Side-chain changes in an antibody Fv designed against a tail fiber assembly protein

The target was a tail fiber assembly protein from the pseudomallei group, or possibly one domain of it. The site addressed by the antibody Fv was a mainly helical surface with both nonpolar and charged side chains.

Target sequence: MITNEQLTFCVQQLYPGTANGQDYWIGHAVDANGNQRAPAAIFRWGRTDLRPPAPSEIGPLWAQYERAFNSMKADRAARNRREALLKAADAAVGRAADAGMDPTPFRKYRQALRDITAQSGYPMSIDWPEEPTI

Starting Fv: VH: QVQLVQSGAEVKKPGSSVKVSCKASGYTIKGYPSHWVRQAPGQGLEWIGYILLKLSVTEYNQNFKDKATITADESTNTAYMELSSLRSEDTAFYFCARMRHGFAYWGQGTTVTVSS VL: DIQLTQSPSSLSASVGDRVTMSCKSSQSIYHEVSGGDFLAWYQQKPGKAPKLLIYWASKLQSGVPSRFSGSGSGTDFTLTISSLQPEDIATYYCHQYNRAPTFGGGTKLEIK

A model of the two together, with the target as the first chain:
């Protein structure tokens, strides 16, 4: 099922510089749990100077970019998670040092976090380092 | 009209590197994935990877992660593939391609020959 | 990875014959968003780049003679040449682009 973000990206490839919520409005139906139930669609088109894309144009266009878009999203998500984990690890190294404890496990953990981008499965499959226990 | 023109044939010694270029015309490469495909002599086709500058994505076939480096230069509208630590097994035709419906557009191919 | 198995590996036929060749995928290559199977067929002559013949399993690429056709769905696909011409001597590859691109091993077509 195409998502709002994926459909927005496709429209922006046809019409660079346009935005969801400004030039067009994209949404999808949800189920009782709030999960996406139907493919995203354009429910309002605000650019009278542009032709709305036909639904039949979207699939072929998305196919050209799908792999790259999904890889980019996975990379961004991984980097965001790494940033949060590195901040927590930095604090743990500081606490271990202040307590006179050996910080080496947390320093190794930080290096493994920095190195996730070198993993062979990155960004689609990541072996996240386990956080040390104290 | 979309056209992909590759750099000329290369003869290289084992252990060296080679950089193959693919100049695009009729479109701007920043907005489209540039793929690379290999064909060893008498063999089939093997996908190497692609770059898409617009999304800052490079993806490789696992068999080529330690062999190939794919880059692109927006200012010259040219994609590149560099092969490192060349061995005789790297002797092949190398093609760049652009996907639309499958690979609709191909470069003419570049022969890389690795011999002592 | 999705494996593509082409058969036969080589094929000999006479001018005017109806020729068929098979491509089987290890799993479905149906692309939900496009509503079709992401399978392509290529013709390749020695020393040349592959030429796209068929995309979406059955759609004829612009400029390709109408004697070429593709069929099948799910995991089983066929390329057909309705009346073989001398210029059709080539190797034919199938290719899936639903996931990381993979190619079949090829079918070498020769004229008797």
């Amino acid at each position: 099922m195409i998502t709002n973000e994926q459909l927005t990206f496709c429209v922006q490839q046809l019409y660079p510089g346009t935005a969801n919520g400004q030039d067009y409005w994209i949404g999808h139906a949800v189920d009782a749990n709030g999960n996406q139930r139907a493919p995203a669609a354009i429910f309002r088109w605000g650019r009278t100077d542009l032709r709305p894309p036909a639904p039949s144009e979207i699939g072929p266009l998305w196919a050209q970019y799908e792999r790259a878009f999904n890889s980019m999203k996975a990379d961004r998500a991984a980097r965001n998670r790494r940033e949060a984990l590195l901040k927590a690890a930095d604090a743990a190294v500081g606490r271990a040092a202040d307590a006179g404890m050996d910080p080496t496990p947390f320093r190794k953990y930080r290096q493994a976090l920095r190195d996730i981008t070198a993993q062979s499965g990155y960004p689609m499959s990541i072996d996240w380092p386990e956080e040390p226990t104290i | 009209q979309v056209q992909l023109v590759q750099s000329g044939a290369e003869v290289k010694k084992p252990g060296s590197s080679v950089k193959v270029s693919c100049k695009a015309s009729g479109y701007t490469i920043k907005g489209y994935p540039s793929h690379w495909v290999r064909q060893a002599p008498g063999q089939g086709l093997e996908w190497i990877g692609y770059i898409l500058l617009k999304l800052s994505v490079t993806e490789y076939n696992q068999n080529f992660k330690d062999k190939a480096t794919i880059t692109a230069d927006e200012s010259t509208n040219t994609a590149y593939m560099e092969l490192s630590s060349l061995r005789s097994e790297d002797t092949a035709f190398y093609f760049c391609a652009r996907m639309r419906h499958g690979f609709a557009y191909w470069g003419q191919g570049t022969t890389v020959t690795v011999s002592s | 990875d999705i494996q593509l198995t082409q058969s036969p590996s080589s094929l000999s036929a006479s001018v005017g014959d109806r020729v068929t060749m098979s491509c089987k995928s290890s799993q479905s290559i149906y692309h939900e968003v496009s509503g079709g199977d992401f399978l392509a067929w290529y013709q390749q002559k020695p020393g040349k780049a592959p030429k796209l013949l068929i995309y979406w399993a059955s759609k004829l690429q612009s400029g390709v003679p109408s004697r070429f056709s593709g069929s099948g769905s799910g995991t089983d696909f066929t390329l057909t040449i309705s009346s073989l011409q001398p210029e059709d001597i080539a190797t034919y590859y199938c290719h899936q682009y639903n996931r990381a691109p993979t190619f079949g091993g090829g079918t070498k077509l020769e004229i008797k």

Residues were numbered sequentially along each chain, not by an antibody convention. All structures and effects came from comparing computed models, and none was measured. Each mutant was made from, and compared with, the best design so far, called the reference.

In the starting model, heavy CDR-H2 lay against a nonpolar patch formed by target F9, A68, F69 and M72, and heavy E59 made a salt bridge with target R67. Light CDR-L1 and CDR-L2 met the helix around target P60 and A63, with light H31 hydrogen-bonded to target E66.

Mutant 1. Heavy R100D, in CDR-H3, was predicted to weaken binding greatly. The arginine had only grazed target P60 and Q64, yet the aspartate mutant could not be placed reliably on the target. Such marginal contacts did not explain the loss, although reversing the charge or shortening the side chain may have mattered. The starting design remained the reference.

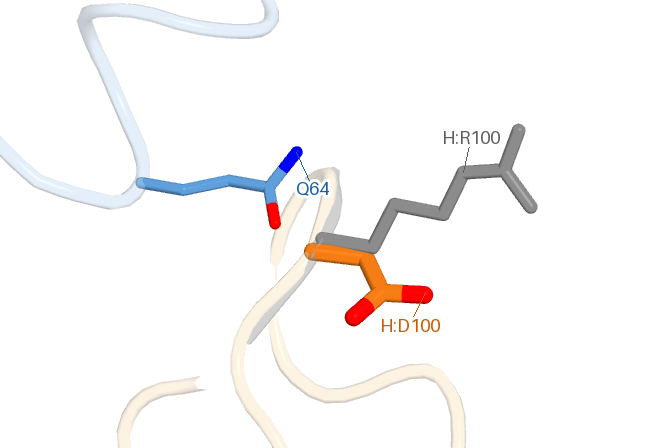
Heavy R100D overlaid on the reference pose near target Q64, with the old side chain in gray, the new one in orange and the target in blue. Each close-up shows one of several predicted models, with close polar atoms joined by dashes; only those that persist from model to model count as bonds in the text.

Mutant 2. Heavy G102A, also in CDR-H3, was predicted to strengthen binding. Neither residue made a consistent contact with the target, but nearby heavy M99 now packed against target Q64. Alanine allows fewer backbone conformations than glycine, so it may have acted indirectly by steadying the loop. This mutant became the reference.

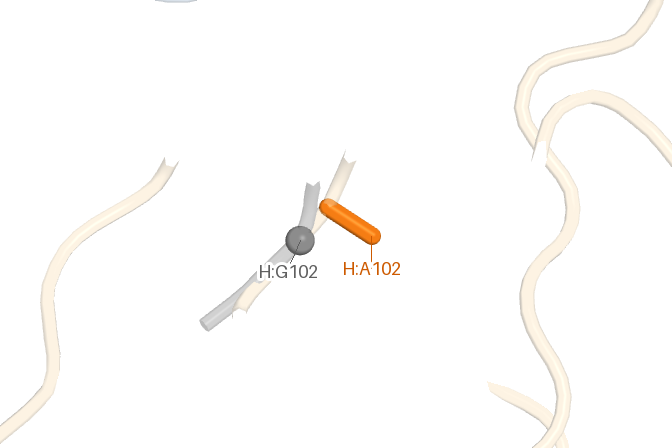
Heavy G102A, with no target residue close enough to be drawn.

Mutant 3. Heavy P33F, heavy H101N and light S34A together were predicted to strengthen binding. In CDR-H1, the proline had contacted only target Y65, whereas the phenylalanine spanned target Q64, Y65 and A68, as a broad ring can across a turn of helix. In CDR-H3, the histidine had rested on target P60, while the asparagine just reached target Q64. In CDR-L1, alanine gave up the serine's packing and backbone hydrogen bond at target G59 and lay against target P60. Elsewhere, light H31 gained packing with target A63, and light V33 with target G59. Heavy Y50 and K54 lost their hydrogen bonds to the target A68 backbone and target Q13, respectively, and heavy L52 left target A68. Broader packing plausibly outweighed these losses, but no single change could be credited. All three were carried forward.

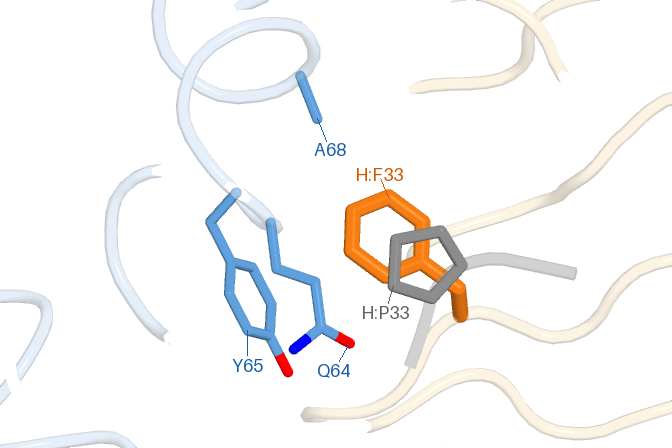
Heavy P33F with target Q64, Y65 and A68.

Mutant 4. Light V33Y, in CDR-L1, left predicted binding essentially unchanged. The tyrosine kept the valine's packing against target G59 and W62 and extended to target I2 and I58. Covering more surface brought no evident benefit, suggesting that valine already supplied what this position needed. The change was not kept.

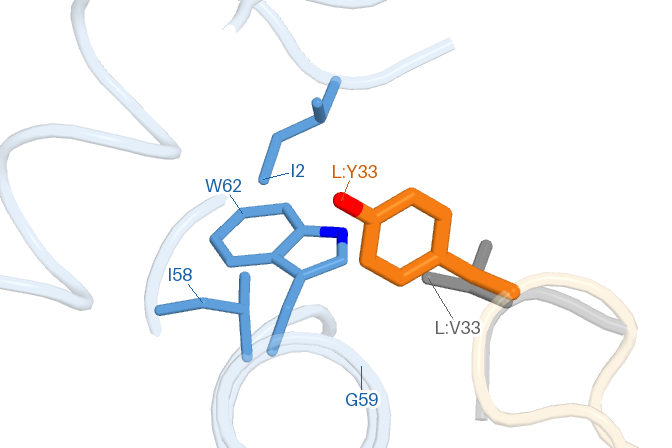
Light V33Y with target I2, I58, G59 and W62.

Mutant 5. The combination of heavy L53P, light F38M and light A100L was predicted to strengthen binding. Heavy position 53, in CDR-H2, had no stable target contact before or after. In CDR-L1, methionine retained the phenylalanine's contact with target A63 and added target Q64, perhaps because a flexible chain followed the helix more closely. In CDR-L3, leucine packed against target R67, which alanine had scarcely reached. Light W56 also gained target Q64, while light V33 lost target G59. Closer packing around target Q64 was a possible cause, though the individual contributions were not separated. The mutant became the reference, with all three changes.

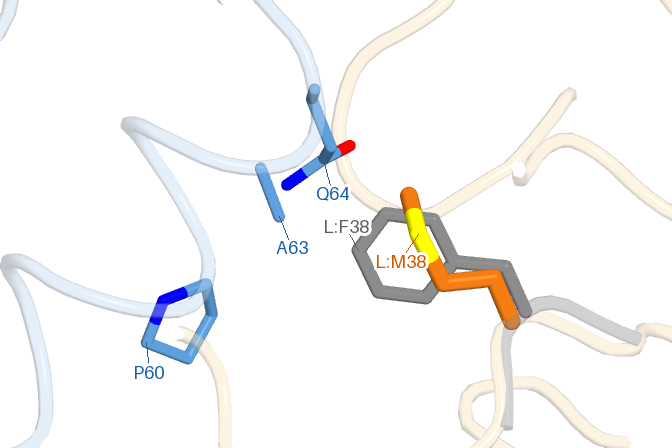
Light F38M with target P60, A63 and Q64.

Mutant 6. Heavy G31L, heavy M99T and light H31M were predicted to weaken binding sharply. In CDR-H1, the glycine's backbone hydrogen bond to target Y65 gave way to leucine packing against target P16. Heavy position 99, in CDR-H3, only brushed target Q64 with either side chain. Light M31 still lay against target A63 but lacked the histidine's hydrogen bond to target E66. Light V33 gained target A63, whereas heavy R100 lost its packing with target L61, and light W56 with target Q64. The missing hydrogen bonds offered a likely, though unproven, explanation. The reference was retained.

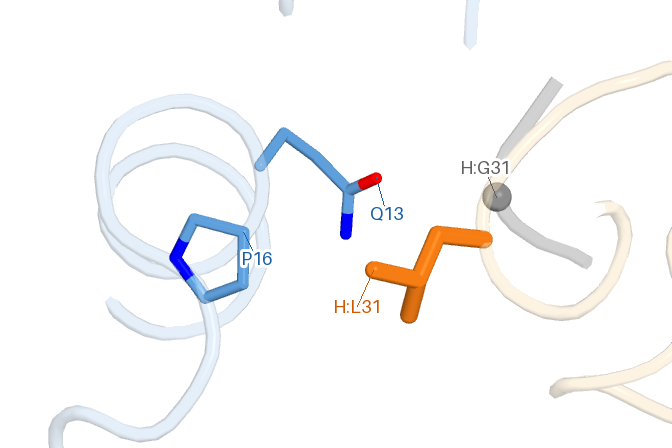
Heavy G31L with target Q13 and P16.

Mutant 7. With heavy F33L, heavy E59S and light A34Y, binding was predicted to weaken greatly. No dependable complex was obtained, so only the old contacts could be interpreted. Leucine offered less surface than the ring that had covered target Q64, Y65 and A68. Serine, in CDR-H2, could not reproduce the glutamate's salt bridge to target R67. Tyrosine may have crowded the space where alanine had skimmed target G59, P60 and A63. Any of these could have contributed, and none was kept.

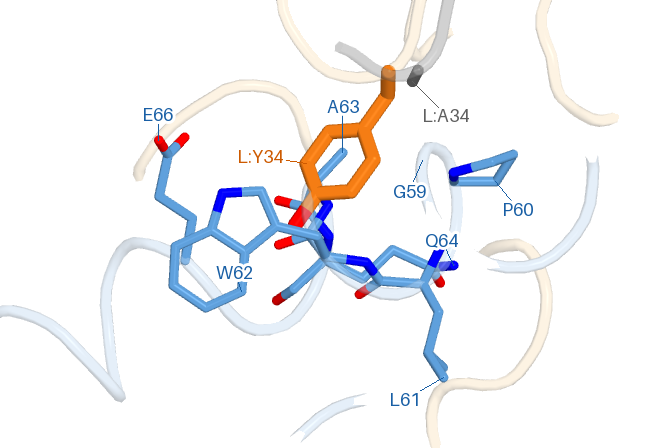
Light A34Y overlaid on the reference pose, with target G59 through Q64 and E66.

Mutant 8. Heavy L55V, light W56Y and light L100I were predicted to weaken binding. In CDR-H2, valine kept the leucine's contacts with target F9, A68 and M72 but fell short of target F69. In CDR-L2, tyrosine held target P60 without the tryptophan's reach to target Q64, which light M38 also lost. The isoleucine made only glancing contact with target R67. Thinner packing across the site probably accounted for the result, and the reference stood.

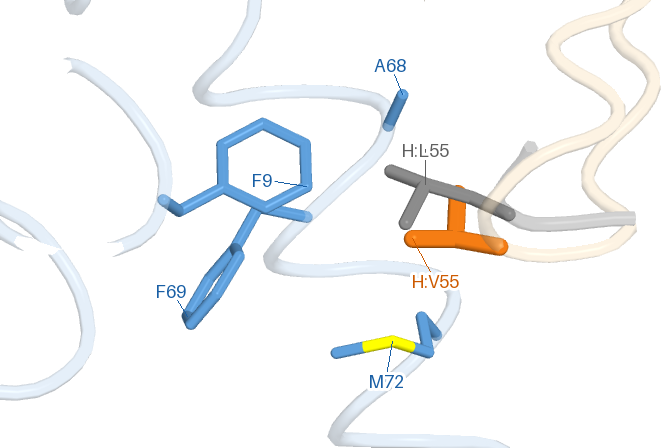
Heavy L55V with target F9, A68, F69 and M72.

Mutant 9. Combining heavy K54M, heavy L55F and light L100V was predicted to weaken binding. Both CDR-H2 positions kept their partners: target F9 and Q13 for the methionine, and target F9, A68, F69 and M72 for the phenylalanine. The valine hardly reached target R67, and light M38 and W56 both lost their packing against target Q64. That last loss was shared with mutant 8 and may have mattered, although it could not be traced to one change. The changes were discarded.

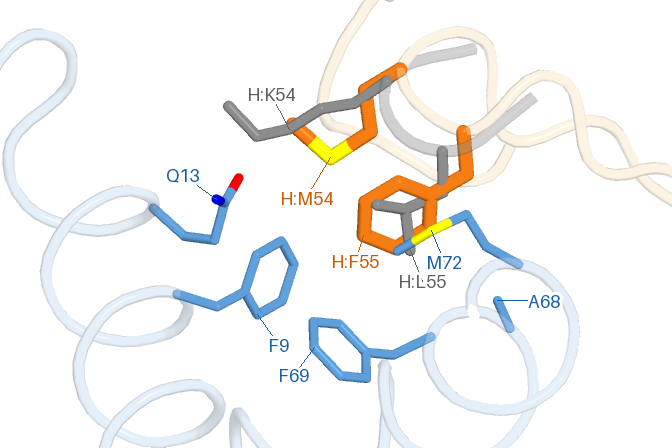
Heavy L55F and K54M with target F9, Q13, A68, F69 and M72.

Mutant 10. Heavy F33R alone was predicted to weaken binding severely. The phenylalanine had packed across target Q64, Y65 and A68, and with arginine the model found no convincing arrangement. A charged group was probably costly to bury against this uncharged surface, which had accommodated both proline and phenylalanine. Heavy F33 was retained.

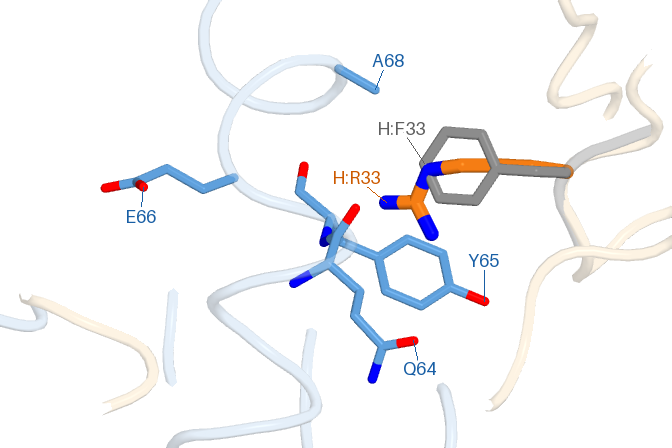
Heavy F33R overlaid on the reference pose, with target Q64, Y65, E66 and A68.

Mutant 11. Light H31F was predicted to weaken binding greatly. The histidine had packed against target A63 and hydrogen-bonded to target E66, whereas the mutant's placement was uncertain. Phenylalanine preserves a ring but is larger and cannot donate a hydrogen bond to a carboxylate. Together with mutant 6, this suggested that nonpolar packing could not substitute for the histidine, which was kept.

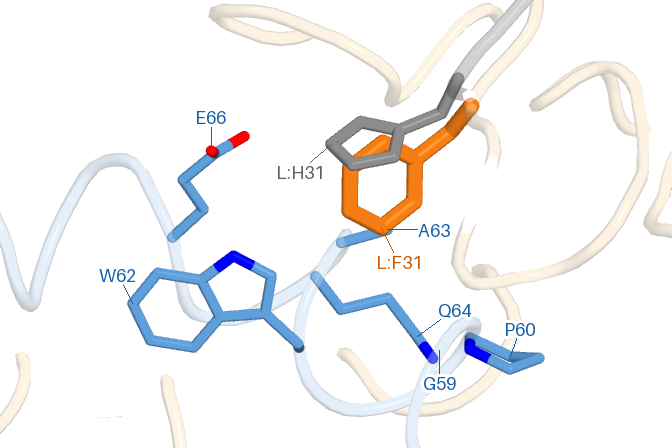
Light H31F overlaid on the reference pose, with target G59, P60, W62, A63, Q64 and E66.

Mutant 12. Heavy F33D, V57Y and R100G were jointly predicted to weaken binding by a large margin. No reliable complex emerged. Aspartate put a charge where the ring had covered target Q64, Y65 and A68, and tyrosine added bulk where the CDR-H2 valine had fitted against target A68 and M72. Glycine removed an arginine that, in this reference, packed against target L61 and hydrogen-bonded to target Y65. Each was a plausible liability, and the reference was unchanged.

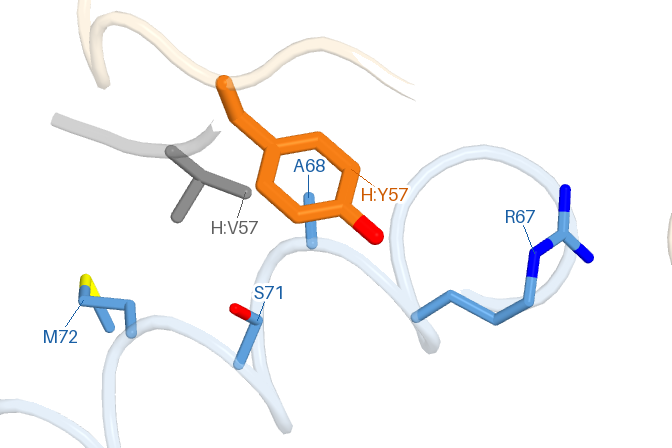
Heavy V57Y with target R67, A68, S71 and M72.

Mutant 13. Heavy Y32F, in CDR-H1, made no appreciable difference to predicted binding. Both rings lay at the limit of contact with target Y65, so the hydroxyl appeared to contribute little. The tyrosine stayed in the reference.

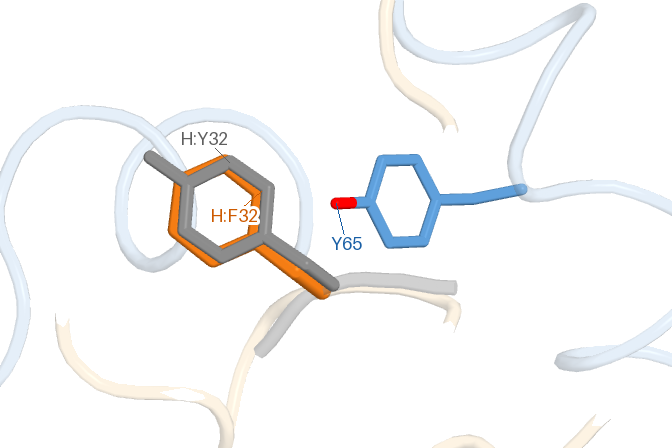
Heavy Y32F with target Y65.

Mutant 14. Light L100Y was predicted to leave binding about the same. The leucine had packed against target R67, whereas the tyrosine only grazed it. This packing therefore seemed dispensable, which argued against blaming its loss alone for mutants 8 and 9. The change was not adopted.

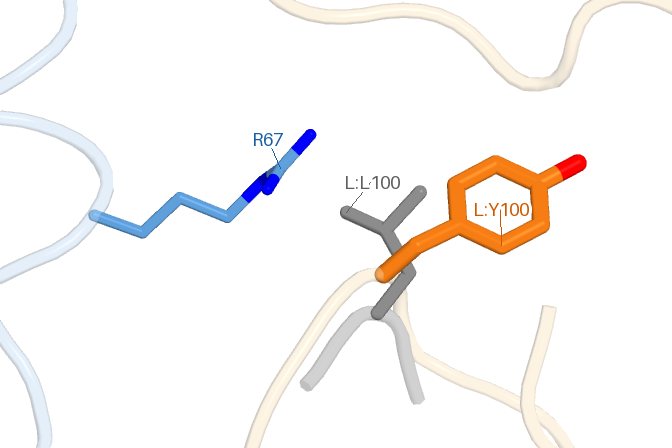
Light L100Y with target R67.

Mutant 15. Heavy Y50N, light H31N and light A34Y were predicted to weaken binding sharply. The Fv could not be positioned with confidence. The CDR-H2 change removed a ring that had rested on target A68. Light N31 could in principle donate a hydrogen bond, but may have been too short to reach target E66 as histidine had. The tyrosine again added bulk near target G59, P60 and A63, although it was never tested alone. The reference was retained.

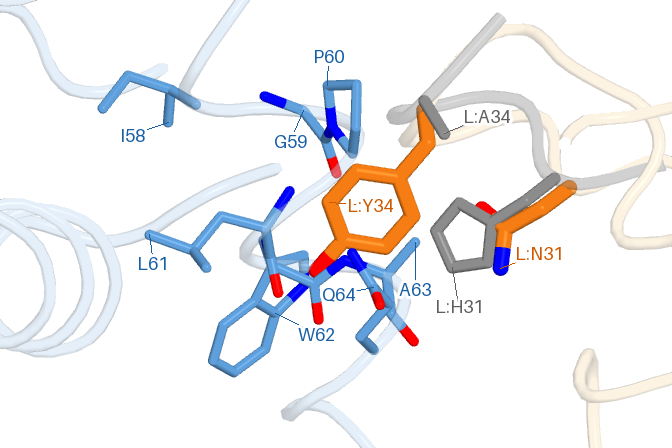
Light A34Y and H31N overlaid on the reference pose, with target I58 through Q64.

The best design overall was mutant 5, which carried heavy P33F, L53P, H101N and G102A with light S34A, F38M and A100L. Its interface was modelled with confidence, and it was predicted to bind far more strongly than the starting Fv.

Final Fv: VH: QVQLVQSGAEVKKPGSSVKVSCKASGYTIKGYFSHWVRQAPGQGLEWIGYILPKLSVTEYNQNFKDKATITADESTNTAYMELSSLRSEDTAFYFCARMRNAFAYWGQGTTVTVSS VL: DIQLTQSPSSLSASVGDRVTMSCKSSQSIYHEVAGGDMLAWYQQKPGKAPKLLIYWASKLQSGVPSRFSGSGSGTDFTLTISSLQPEDIATYYCHQYNRLPTFGGGTKLEIK

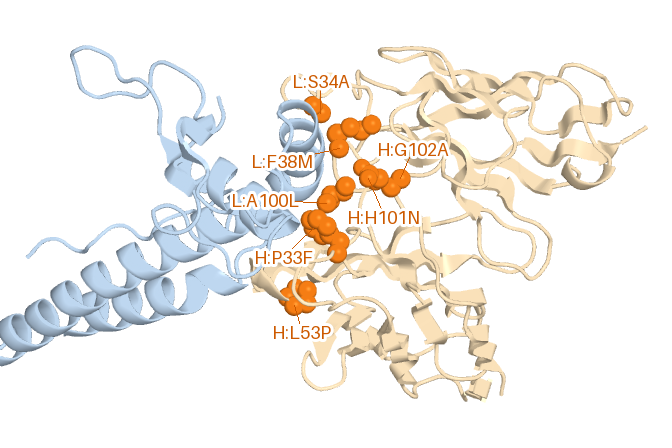
The whole final complex, with the target in pale blue, the Fv in pale orange and the side chains that differ from the start as orange spheres.

Overall, the predictions favored close packing along the target helix from P60 to M72, supported by well-placed polar groups. On the heavy chain, this meant aromatic F33 across target Q64, Y65 and A68, aromatic Y50 against target A68, and aliphatic L55 and V57 on the nonpolar patch. On the light chain, flexible M38 and broad W56 covered target P60, A63 and Q64. Among the polar contacts, light H31 with target E66 had the clearest support. The others were heavy E59 with target R67, heavy N101 with target Q64, and heavy R100 and the heavy G31 backbone with target Y65. Alanine was favored over glycine at heavy 102, despite making no steady contact.

Single changes argued against arginine at heavy 33, aspartate at heavy 100 and phenylalanine at light 31. Combined changes suggested, less certainly, avoiding bulk at light 34 and heavy 57, replacement of heavy L55, and loss of packing around target Q64. Larger rings at light 33 and light 100 were tolerated but brought no predicted gain.